Biochemist: The target is the head completion protein from Enterobacterales.

Target sequence: MSLGFSGKDLEYQGAKIENTGEPFWPDLDLAEFQKQRKLPTQLEGDTVVQAVLAAMSNINERLADFVSDKKAQGFAHASELLGARCGEVNQHMAQYKNAVYALAKGDLLGEIVSIARVDSSASPKGTTGDEYESATRRALLVESAQAVRGILGMGRATVEVV

Starting minibinder sequence: PSPEDRRRMKALVMIAEMIKYDYADAPEEIRRLIEDYLRRMQEAAARGDLREVTRLLRELIRRIEALLAQ

Predicted complex (target, then binder):
Amino acid sequence: MSLGFSGKDLEYQGAKIENTGEPFWPDLDLAEFQKQRKLPTQLEGDTVVQAVLAAMSNINERLADFVSDKKAQGFAHASELLGARCGEVNQHMAQYKNAVYALAKGDLLGEIVSIARVDSSASPKGTTGDEYESATRRALLVESAQAVRGILGMGRATVEVV
Amino acid sequence: PSPEDRRRMKALVMIAEMIKYDYADAPEEIRRLIEDYLRRMQEAAARGDLREVTRLLRELIRRIEALLAQ
């Protein structure tokens, strides 16, 4: 099955990314990623998939203790956790997706800037987009970390019924 | 343009597209500046002019920074 990327279209139907590494968390979706985190229209689908897979692995590792604790409490899937809901997606699932997609976009930006820099031999620092990339990537990484911390706070301190 | 040059120009245009999305809520002047530069970068990339694509992105970033400093 080939992956193509046009930024908004049917080519990504069935491009579900299964969370086999930690089934407690929901599967992810390339079309959902594009909707939530506007991506460049010419970005190759394989590159996007690899970025999401790497981000999933990272976030799953950061949340491993939280998941272990919730499984010990008898929960099998994040959808079973209490909290605010938006349709079929509860607060935990929404923050998980936010954490993964923000990290993936930050890593994609880093790769894009690296490709652009290859031609910057005239500048010792490599320069095109460098200042933009540094600030923007940092903001995305912070957003991902904040989403992780939000999930962890929900599990430790939150009494949903008051 | 070489295959590598095409990849580089594509990457430079992608950076400008990400800038456009990041500044979607910025003042109209900044949003219009980004749109103008993105269009000009795409036209230069279609001509295979890597030097011009690179120059336009650097100039765009510098001008955004200047407008935000006002």

Structural biologist: All structures and binding effects here are computed estimates that experiments would have to confirm.

Biochemist: What does M18E do to the binder?

Structural biologist: Predicted binding is greatly reduced. Met18, on the binder's first helix, lies against the target's Pro40, Lys105 and Leu109, and with glutamate there the binder has no reliable placement. Burying a charge in this largely nonpolar patch probably costs more than the nearby lysine can repay.

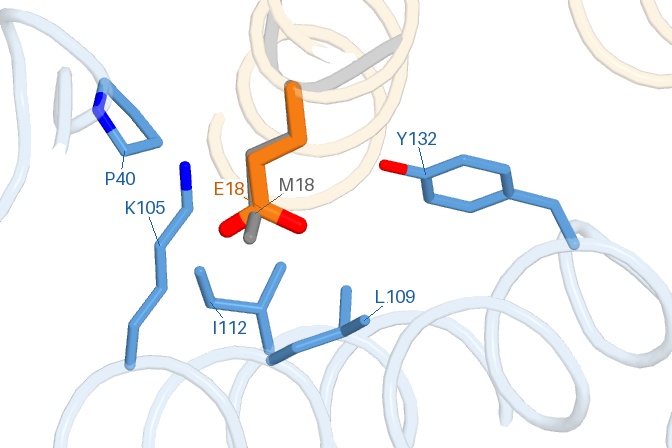
M18E laid onto the earlier pose, with the old side chain gray, the new one orange, and target residues including Pro40, Lys105 and Leu109 blue. These views use one predicted model apiece and draw its polar contacts as dashes; the text goes by what most predictions agree on, which may be fewer bonds.

Biochemist: What about M14E, E17K and L57N together?

Structural biologist: This variant is predicted to bind far more weakly, and its position is uncertain. In the starting design, Met14 rests against the target's Pro40, Gln42, Leu43 and Ile112, Glu17 hydrogen-bonds to target Thr41, and Leu57, on the third helix, grazes target Thr128. Charging the nonpolar contact at 14 is a plausible cause, but the edits cannot be separated.

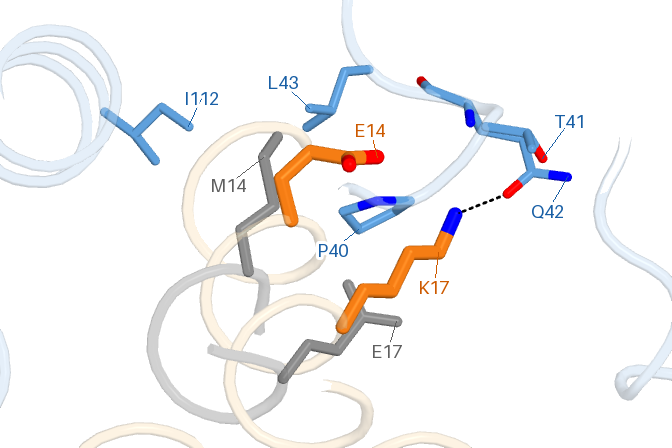
M14E and E17K with target Pro40, Thr41, Gln42, Leu43 and Ile112.

Biochemist: And A11R?

Structural biologist: The predicted effect is strongly negative. The binder's Ala11 fits against Ile112, Ile115 and Ala116 on a target helix, whereas the arginine variant yields no dependable binding arrangement. A long, charged side chain probably cannot fit where a methyl group lets the helices approach closely.

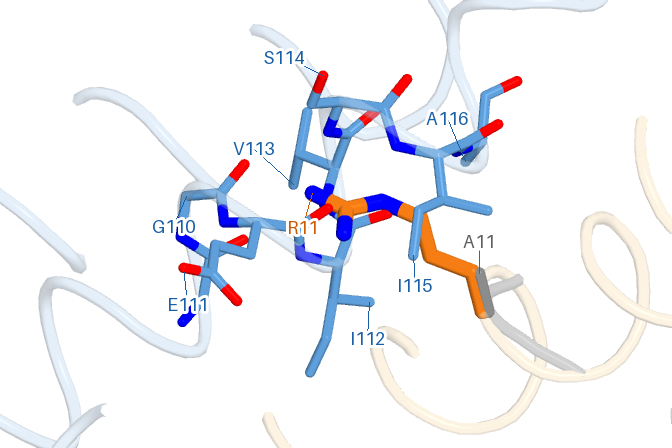
A11R laid onto the earlier pose, near target Ile112, Ile115 and Ala116.

Biochemist: How does M18F fare?

Structural biologist: Predicted binding is improved, making this the running best. Phenylalanine keeps methionine's contacts with the target's Pro40, Lys105 and Leu109 and also reaches Leu43 and Ile112. The broad ring seems to fill this hydrophobic pocket more completely.

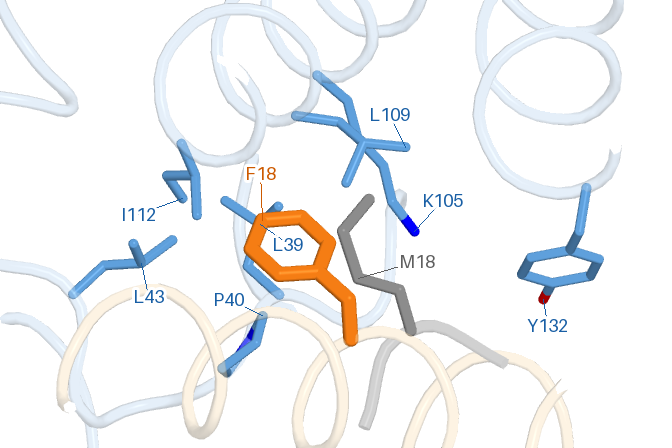
M18F with target Pro40, Leu43, Lys105, Leu109 and Ile112.

Biochemist: With Phe18 in place, what follows from M14K, E17N and F18R?

Structural biologist: Predicted binding drops steeply, and the binder cannot be placed with confidence. Met14 and Phe18 both cover the target's Pro40, Leu43 and Ile112, while Glu17 touches Pro40 and Gln42. Positive charges at 14 and 18 likely suit that greasy surface poorly, though no edit can be blamed individually.

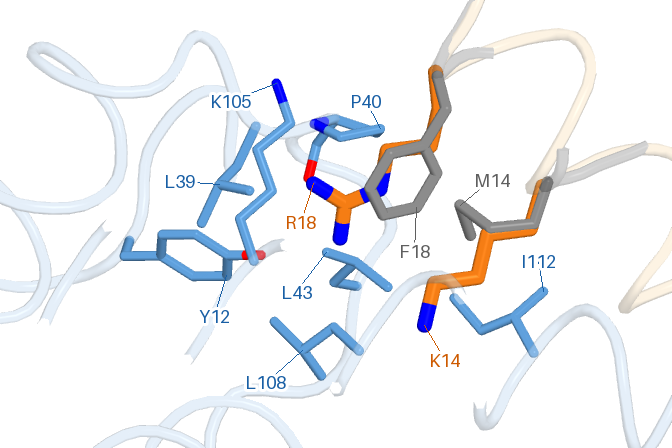
F18R and M14K laid onto the earlier pose, near target Pro40, Leu43, Lys105 and Ile112.

Biochemist: What happens with D22L?

Structural biologist: The variant is predicted to bind much more weakly. The binder's Asp22 forms a salt bridge with target Lys105, while leucine only brushes target Tyr132 and Thr136. Binder Arg8 and Lys10 gain contacts elsewhere, but these apparently cannot replace the charge pair.

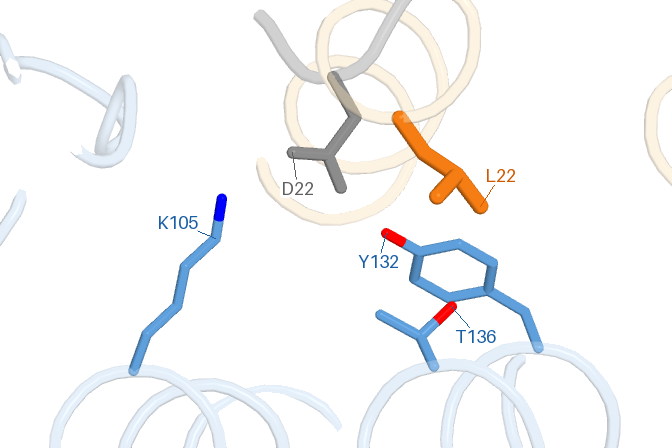
D22L with target Lys105, Tyr132 and Thr136.

Biochemist: And Y21W?

Structural biologist: Predicted binding is essentially unchanged, so Tyr21 stays. Tyrosine lies along the target's loop at Lys38, Leu39 and Pro40, and tryptophan extends this contact to Thr41. Extra ring surface seems to earn little here.

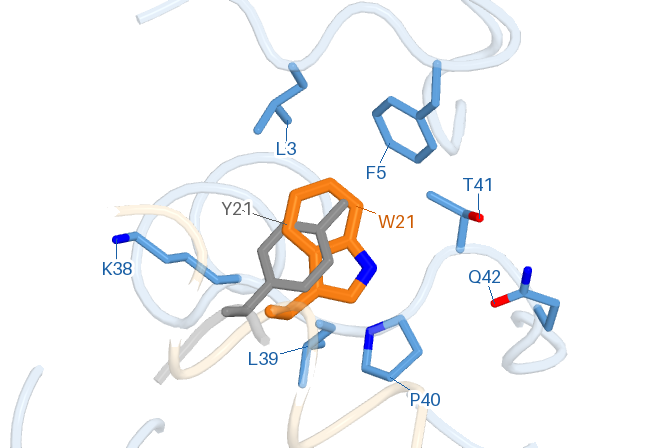
Y21W with target Lys38, Leu39, Pro40 and Thr41.

Biochemist: What about Y21N?

Structural biologist: The predicted effect is positive, and Asn21 joins Phe18 in the running best. Asparagine gives up the contacts with target Leu39 and Pro40, but still touches Lys38 and hydrogen-bonds to its backbone. Binder Arg8 also gains contact with target Val118. Loops often leave backbone groups available, so a well-placed amide may be worth more here than either ring.

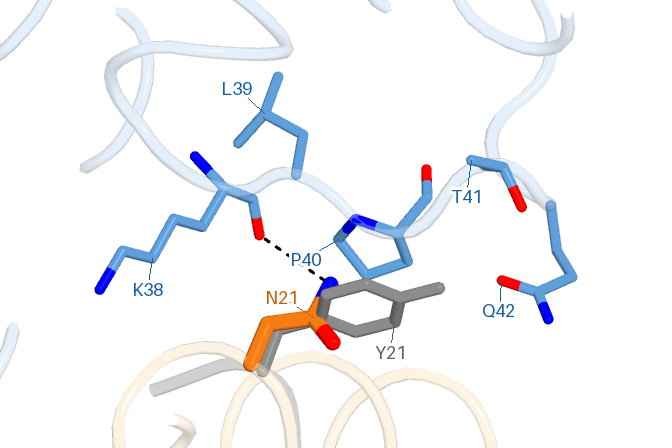
Y21N with target Lys38, Leu39 and Pro40.

Biochemist: How does F18L compare with that design?

Structural biologist: Predicted binding falls sharply. Phe18 reaches the target's Pro40, Leu43, Lys105, Leu109, Ile112 and Tyr132, but leucine retains only Pro40. The salt bridge from binder Asp25 to target Lys38 also disappears. Being hydrophobic is apparently not enough, since the pocket seems to need reach that a short, branched side chain lacks.

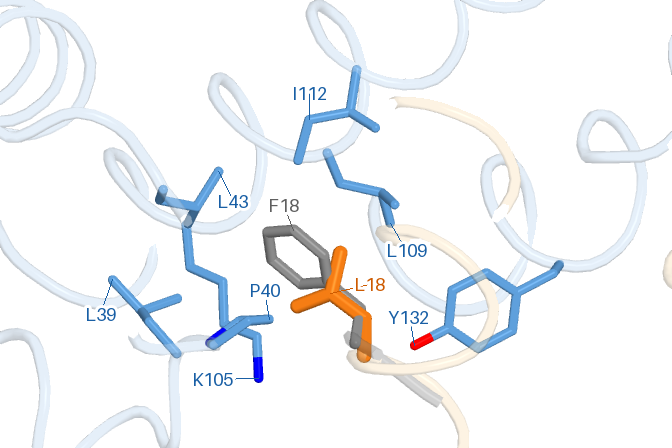
F18L with target Pro40, Leu43, Lys105, Leu109, Ile112 and Tyr132.

Biochemist: What do R8A, D25A and R58Y do together?

Structural biologist: Their predicted effect is heavily negative. Ala8 loses arginine's contact with target Val118 and only skims Ile115 and Ala116. Ala25, in a binder loop, cannot form the salt bridge to target Lys38, while Tyr58 touches target Thr128 just as arginine does. Binder Arg7 also loses contact with target Ile115. The missing salt bridge is a reasonable suspect, but it is not isolated.

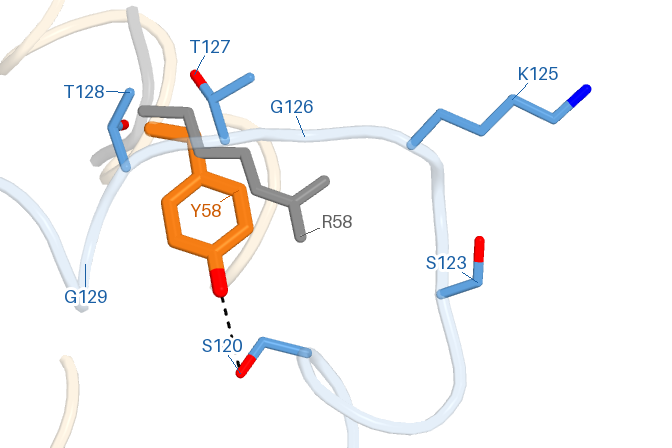
R58Y beside the target loop containing Thr127, Thr128 and Gly129.

Biochemist: And T54A?

Structural biologist: Predicted binding stays about level, and the edit is not kept. Threonine and alanine at this spot on the binder's third helix both make only glancing contact with target Thr128, so there is probably little to lose.

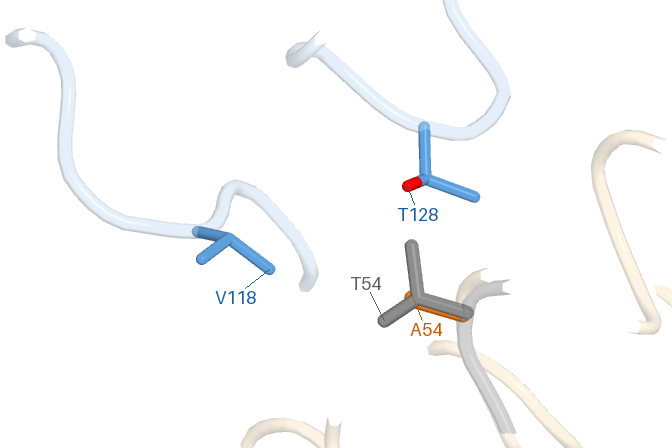
T54A with target Val118 and Thr128.

Biochemist: What comes of R8K, E17L and E65F?

Structural biologist: This variant is predicted to bind more tightly, and all three edits enter the running best. Lys8 trades arginine's contact with target Val118 for light touches from Ile115 to Val118, and binder Arg7 slips away from Ile115. Leu17 loses glutamate's hydrogen bond to target Gln42 but still lies against it and Pro40. Phe65 rests against target Glu131, where Glu65 brought a like charge close. Relieved repulsion and a more nonpolar cover for Pro40 could both help, but the credit cannot be divided.

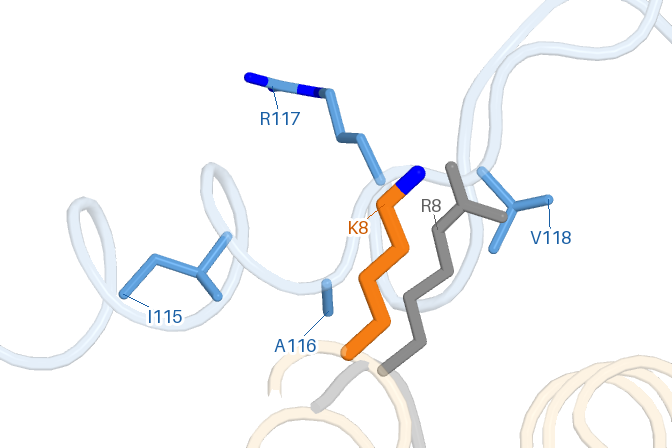
R8K with target Ile115, Ala116, Arg117 and Val118.

Biochemist: What does R7W do from there?

Structural biologist: Predicted binding is reduced, so Arg7 stays. Either side chain at this binder position only grazes target Ile115, and the contacts do not explain the decline.

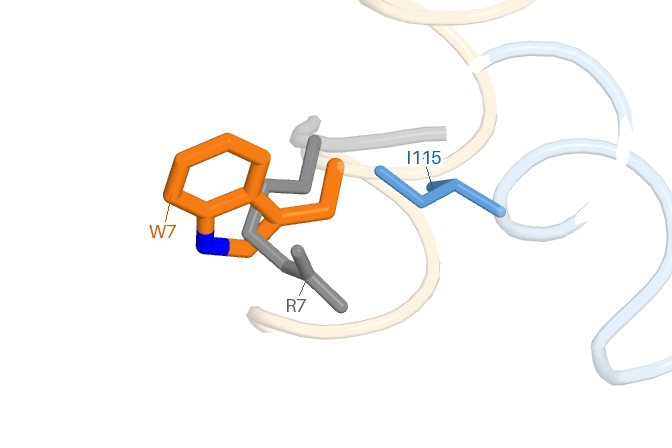
R7W with target Ile115.

Biochemist: How about K8V?

Structural biologist: There is no appreciable change in predicted binding, and Lys8 remains. Valine replaces lysine's loose contacts along target Ile115 to Val118 with a firmer one at Ala116, and binder Arg7 settles against Ile115 again. A positive charge at 8 therefore seems dispensable.

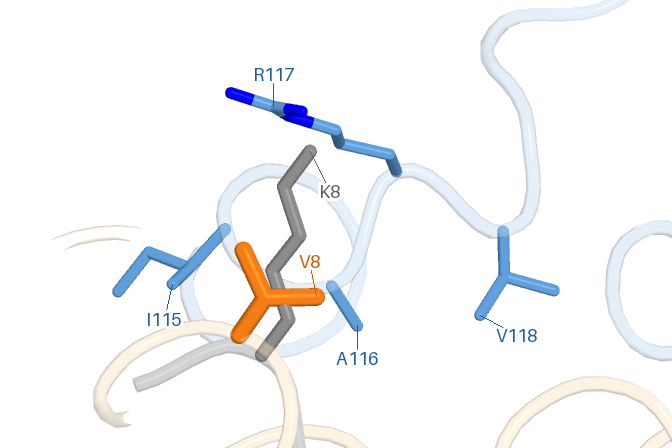
K8V with target Ile115, Ala116, Arg117 and Val118.

Biochemist: And R7M, L12G and Y23L together?

Structural biologist: Predicted binding is about the same, and none is carried forward. Met7 sits more firmly against target Ile115 than arginine does, Gly12 gives up most of leucine's contact with target Ala116, and Leu23 loses tyrosine's faint touch on target Tyr132. Meanwhile, binder Lys8 hydrogen-bonds to the backbone of target Arg117, and binder Thr54 meets target Val118. Gains and losses may cancel, so the individual edits need not be neutral.

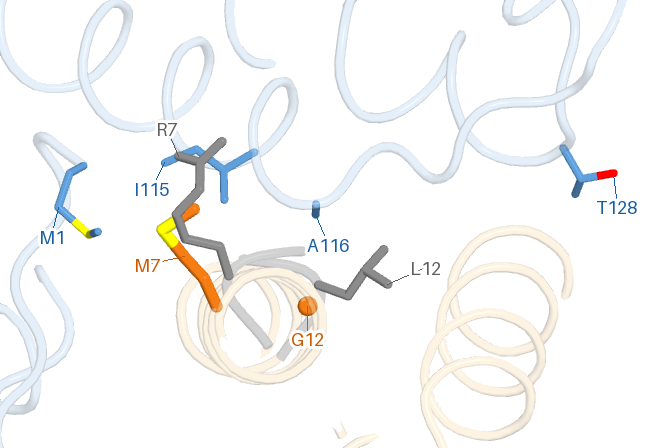
R7M and L12G with target residues including Ile115 and Ala116.

Biochemist: What is the effect of K10N?

Structural biologist: Predicted binding hardly moves, and Lys10 stays. The binder's lysine forms a salt bridge with target Glu44, while asparagine makes no lasting contact. That pair seems to contribute little, perhaps because water competes well for both charges.

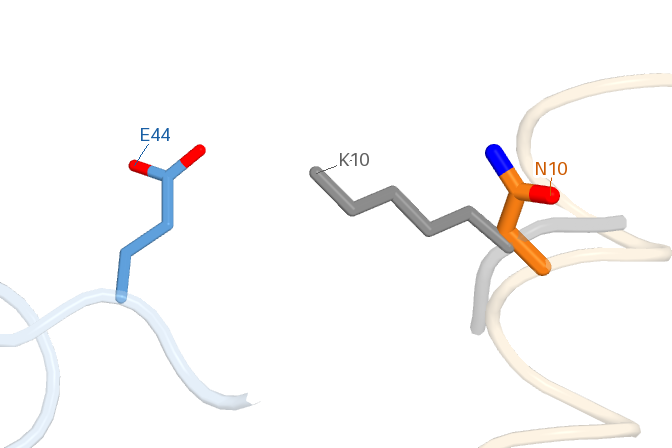
K10N with target Glu44.

Biochemist: Which design is best overall?

Structural biologist: The one carrying R8K, E17L, M18F, Y21N and E65F. It is predicted to bind far more tightly than the starting design, with a confidently modelled interface.

Final sequence: PSPEDRRKMKALVMIALFIKNDYADAPEEIRRLIEDYLRRMQEAAARGDLREVTRLLRELIRRIFALLAQ

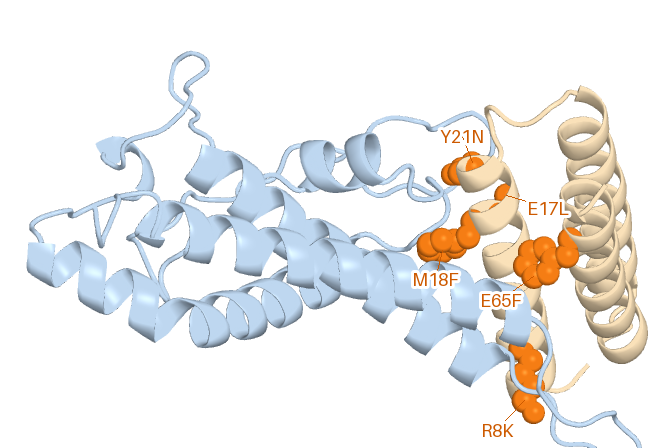
The whole final complex, with the target pale blue, the binder pale orange, and side chains that differ from the start as orange spheres.

Biochemist: So what does this target want from a binder?

Structural biologist: The predictions favor a helix with a closely fitted hydrophobic face. Phenylalanine at binder position 18 fills the pocket formed by the target's Pro40, Leu43, Lys105, Leu109 and Ile112, with Met14 alongside and a small alanine at 11 against the target helix. Binder Ile15, Ile19 and Ile61 all meet target Tyr132, although no variant tests them.

Around that core, the predictions favor aspartate at 22 for target Lys105 and asparagine at 21 for the backbone of target Lys38. Aspartate at 25, leucine at 17 and phenylalanine at 65 also look suitable, but their evidence comes from combined edits. Binder positions 8, 10 and 54 tolerate the single substitutions tried.

The things to avoid are arginine at 11, glutamate or leucine at 18, loss of the acid at 22 and tryptophan at 7. Less certainly, the predictions also disfavor a charge at 14 and an acidic side chain facing target Glu131.